# An antibody Fv against a HicA family toxin

The target was a bacterial HicA family toxin of a type II toxin-antitoxin system.

Target sequence: MSEFLELKRNEFEAFLLRFSRPGSLKFRNNKWVGLNREGKPFTVHVKHGSTRKYPPPLIKAVAKDLKVSLEEFQEWHKNL

Starting Fv, numbered sequentially along each chain: VH: QVQLQESGPGLVKPSETLSLTCTVSGFSIRLHAWHWVRQAPGKGLEWLGVINDPERAHYNTPFTSRLTISVDTSKNQFSLKLSSVTAADTAVYYCARLAGMALDHWGQGTLVTVSS VL: EIVLTQSPDFQSVTPKEKVTITCRASQSIYDDLHWYQQKPDQSPKLLIKHATTLQSGIPSRFSGSGSGTDFTLTINSLEAEDAATYYCQQSGSATWTFGQGTKLEIK

Modelled complex:
Amino acid sequence: MSEFLELKRNEFEAFLLRFSRPGSLKFRNNKWVGLNREGKPFTVHVKHGSTRKYPPPLIKAVAKDLKVSLEEFQEWHKNL
Amino acid sequence: QVQLQESGPGLVKPSETLSLTCTVSGFSIRLHAWHWVRQAPGKGLEWLGVINDPERAHYNTPFTSRLTISVDTSKNQFSLKLSSVTAADTAVYYCARLAGMALDHWGQGTLVTVSS
Amino acid sequence: EIVLTQSPDFQSVTPKEKVTITCRASQSIYDDLHWYQQKPDQSPKLLIKHATTLQSGIPSRFSGSGSGTDFTLTINSLEAEDAATYYCQQSGSATWTFGQGTKLEIK
């Protein structure tokens, strides 16, 4: 019944920090790069210009790359 | 407006534990990573470590055996404990916020002197 | 450990002149290099992030350039209030380091 939700910029950064390996998250060349919890690299391209909100389709795709289930996302999000 | 303020004893005896708290206002501590940086008198900045949630801290190599950084989300605070201090640990201690992968807000700093 | 070496350690400069400060990393850190200003008895203040991005609220006379191992902070028309110590800092590894600092004084 529940879905992935839109995140504000600071919530999106917090989401990446929470579910990447400690110390692996970097912002390089207008991209987020890091290692997911399985040690595999991921990349998130940031659109040109200022991004204030990150829409649900993007969050779903990023969660897949981070190996984060909908249930894990929902538990993390409700404690914001 | 995000504000960070360090607090704690300004004088610590050798061999004891230095303990500081950073109080964060204007922002939820859960939404960022939080750093400690120090500066010995007349010297440069030295990074101590970071915490981004209650169980995930990372420390600069020389401090891994002596440094603990912790967070109290209910009080919107994070803390530093440095054990077995010597005169070499005398410094101004700063807390700072990570946003956009840079330290965009800093506390005013607190001088801690290690002396008998 | 990634060592950042700044140059010069100290510079006495005349207002309105262009100032260049360099930072060299011991290994490539891509654009994971940030610049801070620290005035006497004050906290550091973020000037430039990711080598080239000016922080909100910082005057446009400040700019940053470089990538990899060689980075530069430029102040295009120095003002008296720019007297400070400037630090580069890398976030290219899990363990962060600062350069030793460059102190600017006004003649």

All structures and outcomes here came from computation, and none was measured in an experiment.

## CDR-H3 and the light-chain loops

The first round tried heavy-chain G100E in CDR-H3, where the glycine backbone hydrogen-bonded to the target's Glu13. Computed binding was about unchanged, and the starting design remained the running best. The glutamate kept that bond and formed a salt bridge with target Arg9, but also sat near the negative charge of Glu13, so attraction and repulsion may have cancelled.

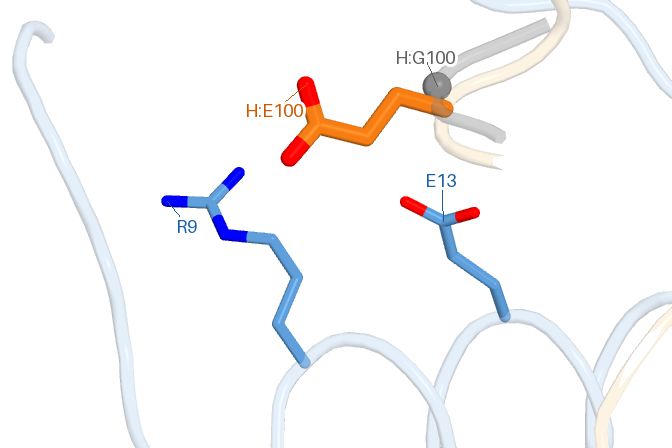
Heavy-chain G100E beside target Arg9 and Glu13, with the old side chain gray, the new one orange and target residues blue, as in every close-up. These views use one predicted model apiece and draw its polar contacts as dashes; the description keeps to bonds found in a majority of the models.

Round two made light-chain G92N in CDR-L3, at a glycine whose backbone hydrogen-bonded to target Arg28. The variant scored far below the running best. It could not be placed on the target with confidence, so its contacts were unknown. Possibly the loop needed the small size or backbone freedom of glycine.

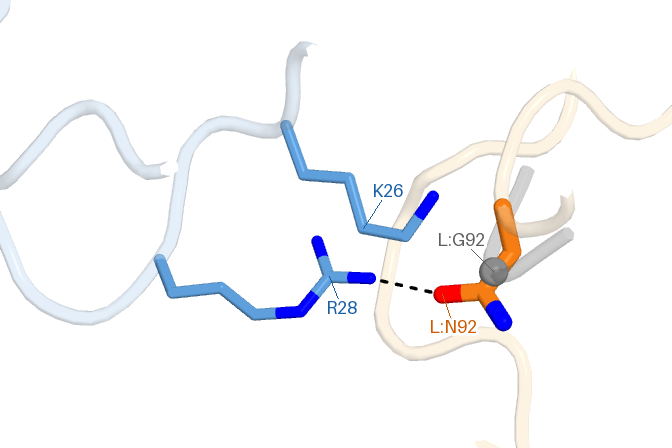
Light-chain G92N, with target Lys26 and Arg28.

Next, light-chain D32W replaced a CDR-L1 aspartate that lay against target Arg28 and formed a salt bridge with it. Predicted binding stayed about level, and the aspartate was kept. The pose shifted, with the tryptophan resting against target Glu13, Phe27, Trp32 and His48, and heavy-chain contacts rearranged around target Arg18 and Asn79. New packing may have paid for the lost salt bridge.

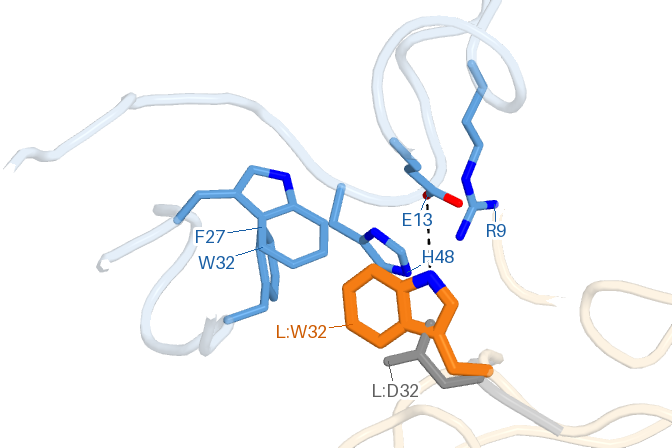
Light-chain D32W, with the old binder laid onto the new pose, near target Arg9, Glu13, Phe27, Trp32 and His48.

## CDR-H1 and the target's helices

Heavy-chain L31H changed a leucine that only grazed target Asn10, Glu11, Ala14 and Leu80. Computed binding went down sharply, and the edit was dropped. No reliable pose emerged. Such light contacts hardly explained so large a loss, though a rigid, polar ring may have fitted badly where the leucine had been.

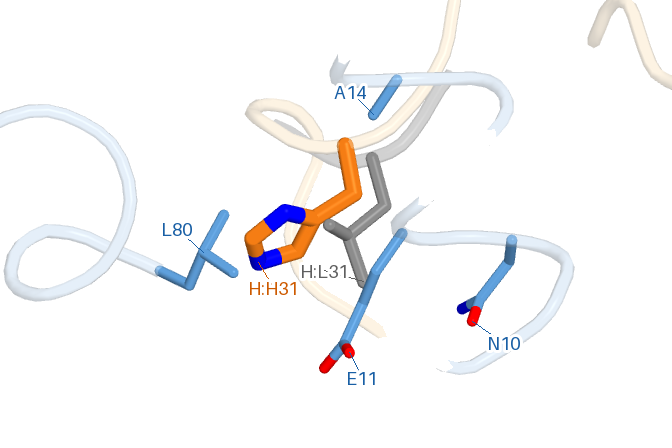
Heavy-chain L31H, laid onto the earlier design's pose, with target Asn10, Glu11, Ala14 and Leu80.

One position along, heavy-chain H32Y replaced a histidine that had no consistent contact with the target. This variant was expected to be a stronger binder and became the running best. The tyrosine lay against target Asn10 and hydrogen-bonded to it, so its longer side chain probably spanned a gap to the helix that histidine could not.

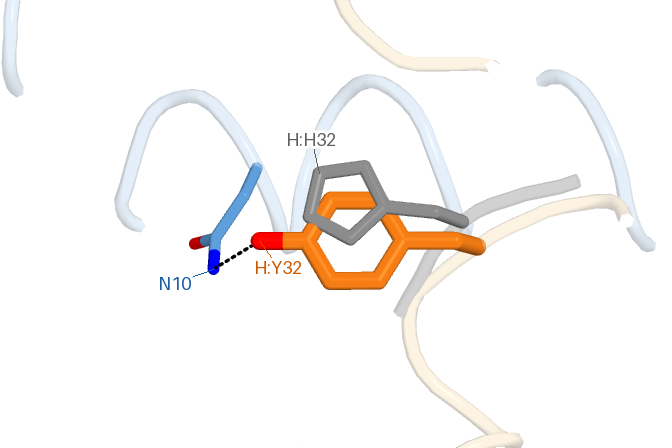
Heavy-chain H32Y beside target Asn10.

## CDR-H2 and CDR-H3

In round six, heavy-chain N52Y altered a CDR-H2 asparagine that hydrogen-bonded to the backbone of target Leu17. Computed binding went up by a large margin, and the edit joined H32Y in the running best. The ring settled against target Leu17 and Pro22, and the side chain now bonded to the backbone of Gly23. The gain likely came from covering nonpolar surface while still making a hydrogen bond.

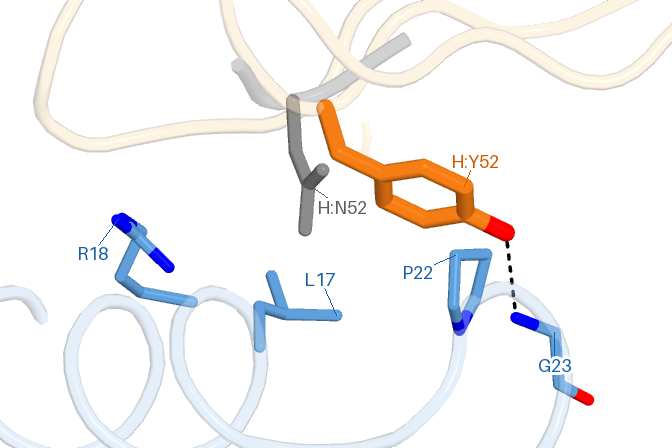
Heavy-chain N52Y among target Leu17, Arg18, Pro22 and Gly23.

Heavy-chain R56E reversed a charge in the same loop. The arginine had hydrogen-bonded to the backbone of target Leu17, Arg18 and Ser20 and leaned on Arg18 and Pro22, close to the like charge of Arg18. The variant scored far below the running best and was set aside. Only a faint contact with Pro22 remained. Glutamate cannot donate hydrogen bonds to backbone carbonyls, and those bonds apparently mattered more than relief from repulsion.

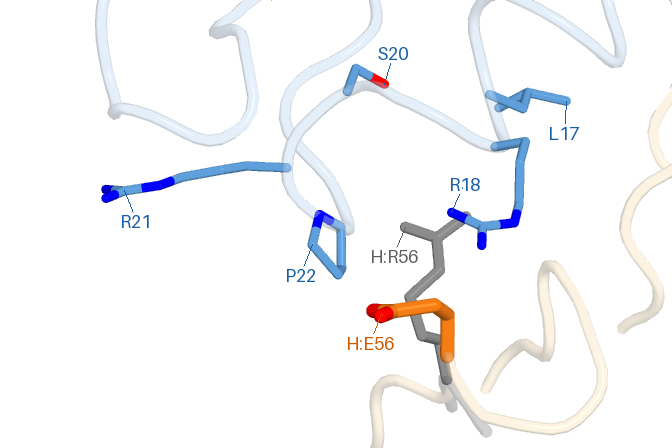
Heavy-chain R56E, with target Leu17, Arg18, Ser20, Arg21 and Pro22.

In CDR-H3, heavy-chain M101H replaced a methionine nestled against target Leu25 and Trp32. By the model, this variant was much less likely to bind, so the methionine stayed. There was no dependable pose to inspect, but a flexible, nonpolar side chain plausibly suited that hydrophobic patch better than a polar ring.

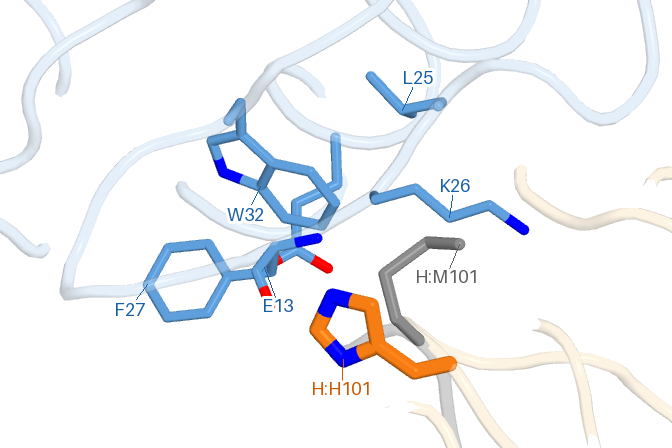
Heavy-chain M101H, with target Glu13, Leu25, Lys26, Phe27 and Trp32.

Round nine, heavy-chain R56T, returned to the arginine that bonded to the target backbone at Leu17, Arg18 and Ser20. Computed binding went down, and the arginine was retained. Threonine still rested against target Pro22 but made none of those bonds, presumably being too short. That remaining packing may explain why the loss was milder than with glutamate.

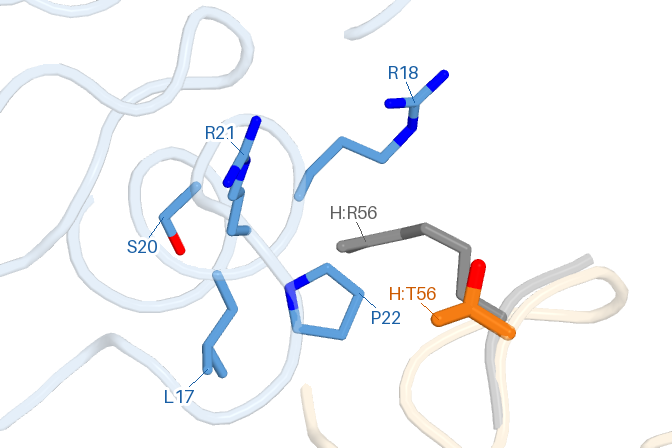
Heavy-chain R56T, with target Leu17, Arg18, Ser20, Arg21 and Pro22.

## The light chain at target Arg28

Light-chain D32Y put another aromatic residue in place of the aspartate paired with target Arg28. The result was expected to be a much weaker binder and was not kept. Its placement on the target was uncertain. Tyrosine may have given up the salt bridge without finding the alternative packing that tryptophan had, although the heavy chain had also changed between those rounds.

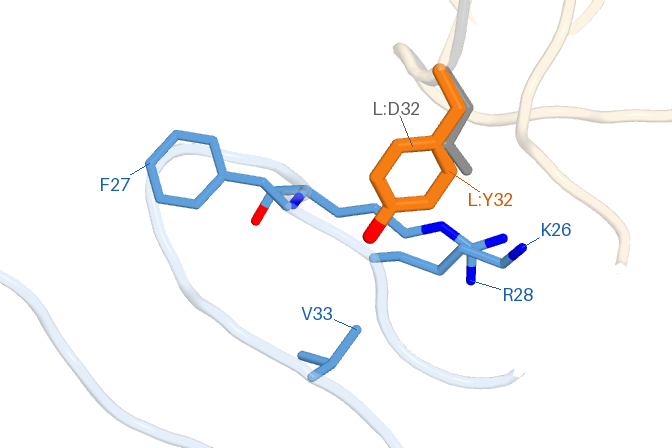
Light-chain D32Y, laid onto the earlier design's pose, with target Lys26, Phe27, Arg28 and Val33.

Light-chain G92Y revisited the glycine whose backbone bonded to target Arg28. It scored far below the running best, and glycine stayed. The tyrosine lay against Arg28, with its backbone bonding to target Lys26 instead. Meanwhile, light-chain Asp31 lost its bond to target Asn29, light-chain Asp32 its packing with Arg28, and heavy-chain Tyr32 its packing with target Asn10. Together with G92N, this suggested that added bulk here disturbed the seating of the Fv.

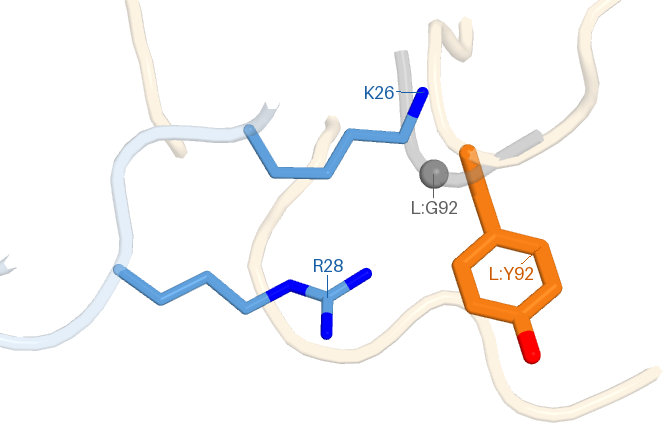
Light-chain G92Y, with target Lys26 and Arg28.

## Along the target's loops and C-terminus

Round twelve made heavy-chain H58L, at a CDR-H2 histidine with no lasting hold on the target. Computed binding went up, and the leucine entered the running best. It only brushed target Pro22 and Gly23, so direct contacts explained little. A modest nonpolar side chain may simply have sat more comfortably beside the proline.

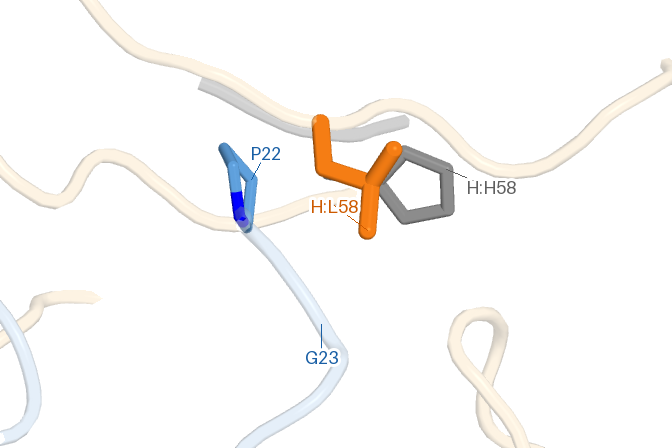
Heavy-chain H58L near target Pro22 and Gly23.

Heavy-chain R30S shortened a CDR-H1 arginine that hydrogen-bonded to the backbone of target Asn79 and lay along Asn79 and Leu80. The variant scored about level with the running best and was not carried forward. Serine scarcely reached either residue, which suggested that the arginine's hold on the target's C-terminus contributed little.

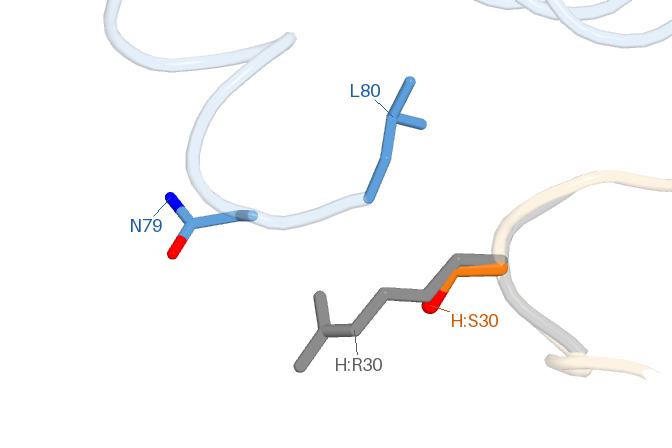
Heavy-chain R30S near target Asn79 and Leu80.

In CDR-L1, light-chain D31Y replaced an aspartate that hydrogen-bonded to the backbone of target Asn29. The model made this variant less likely to bind, and the aspartate remained. Tyrosine found no stable contact, and the backbone bond from light-chain Gly92 to target Arg28 also disappeared. The short hydrogen-bond acceptor had probably helped to align the light chain with this stretch.

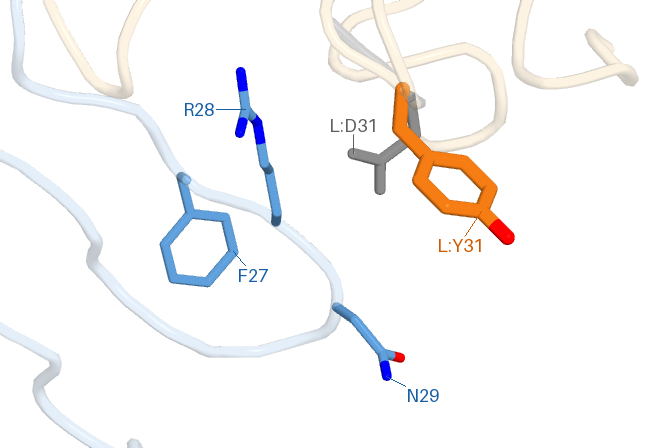
Light-chain D31Y, with target Phe27, Arg28 and Asn29.

Heavy-chain L58Y then exchanged the leucine that skimmed target Pro22 and Gly23. It was expected to be a weaker binder, so the leucine was kept. Tyrosine made only a glancing contact with Pro22. The contacts again said little, but leucine had now outscored both histidine and tyrosine, perhaps because rings with polar groups fitted poorly here.

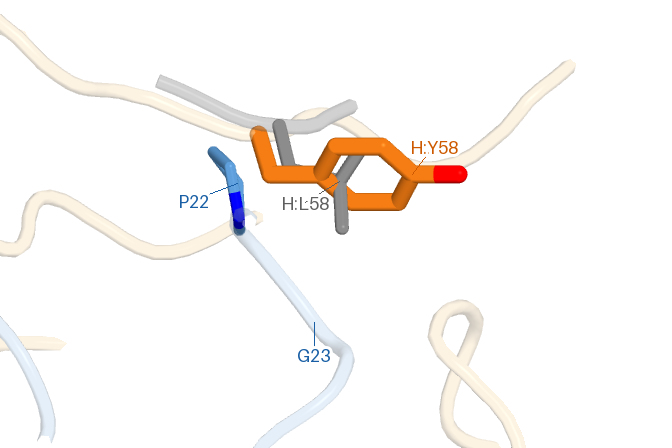
Heavy-chain L58Y near target Pro22 and Gly23.

## Backbone contacts of the CDR3 loops

Light-chain S91I changed a serine whose backbone hydrogen-bonded to target Lys26. Computed binding held about steady, leaving the running best as it was. Isoleucine kept the bond, and light-chain Asp31 gained a contact with target Arg28. Because position 91 bonded through its main chain, the side chain probably mattered little.

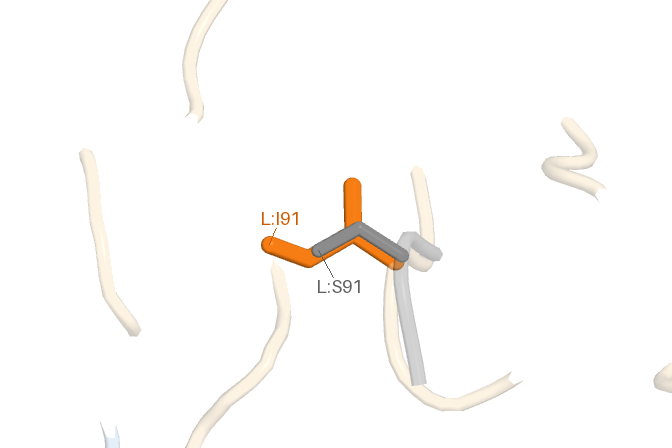
Light-chain S91I, with no target residue close enough to be drawn.

Heavy-chain G100H went back to the glycine whose backbone bonded to target Glu13. It scored about the same as the running best and was not adopted. Histidine preserved that bond and added packing and hydrogen bonds with both target Arg9 and Glu13. The cost of drawing these charged residues away from water may have offset the extra contacts.

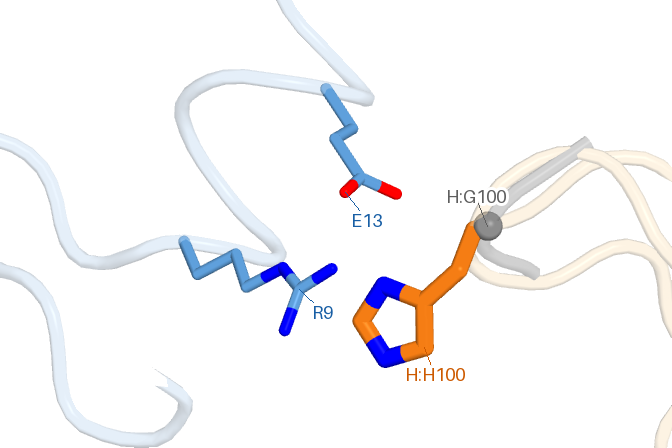
Heavy-chain G100H beside target Arg9 and Glu13.

## The interface as a whole

The best design overall carried heavy-chain H32Y/N52Y/H58L with an unchanged light chain, and its computed binding was far above that of the start.

Final sequence: VH: QVQLQESGPGLVKPSETLSLTCTVSGFSIRLYAWHWVRQAPGKGLEWLGVIYDPERALYNTPFTSRLTISVDTSKNQFSLKLSSVTAADTAVYYCARLAGMALDHWGQGTLVTVSS VL: EIVLTQSPDFQSVTPKEKVTITCRASQSIYDDLHWYQQKPDQSPKLLIKHATTLQSGIPSRFSGSGSGTDFTLTINSLEAEDAATYYCQQSGSATWTFGQGTKLEIK

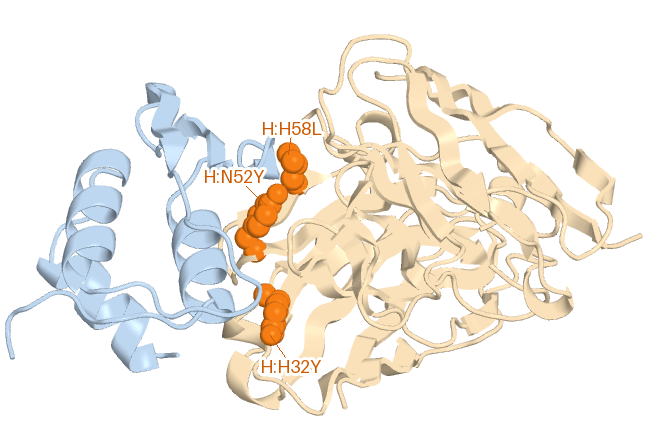
The whole final complex, with the target pale blue, the binder pale orange and the side chains that differ from the start as orange spheres.

On the heavy chain, the predictions favored side chains that covered the target's nonpolar surface and reached its exposed backbone. Heavy-chain Tyr52 did both at target Leu17, Pro22 and Gly23, while heavy-chain Arg56 supplied a long hydrogen-bond donor for the backbone of Leu17, Arg18 and Ser20. They also favored methionine at heavy-chain 101 against target Leu25 and Trp32, tyrosine at heavy-chain 32 to reach target Asn10, and leucines at heavy-chain 31 and 58.

On the light chain, they favored a close fit to the target from Lys26 to Asn29, with backbone bonds from light-chain residues 91 to 93, glycine at 92, and aspartates at 31 and 32. Tryptophan at light-chain 32 was tolerated with a shifted pose, but tyrosine was not. The edits tried at heavy-chain 30 and 100 and light-chain 91 made little difference, even when they added contacts.

The changes to avoid, by these predictions, were added bulk at light-chain 92, tyrosine for either light-chain aspartate, histidine at heavy-chain 31 or 101, histidine or tyrosine at heavy-chain 58, and a shorter or acidic residue in place of heavy-chain Arg56.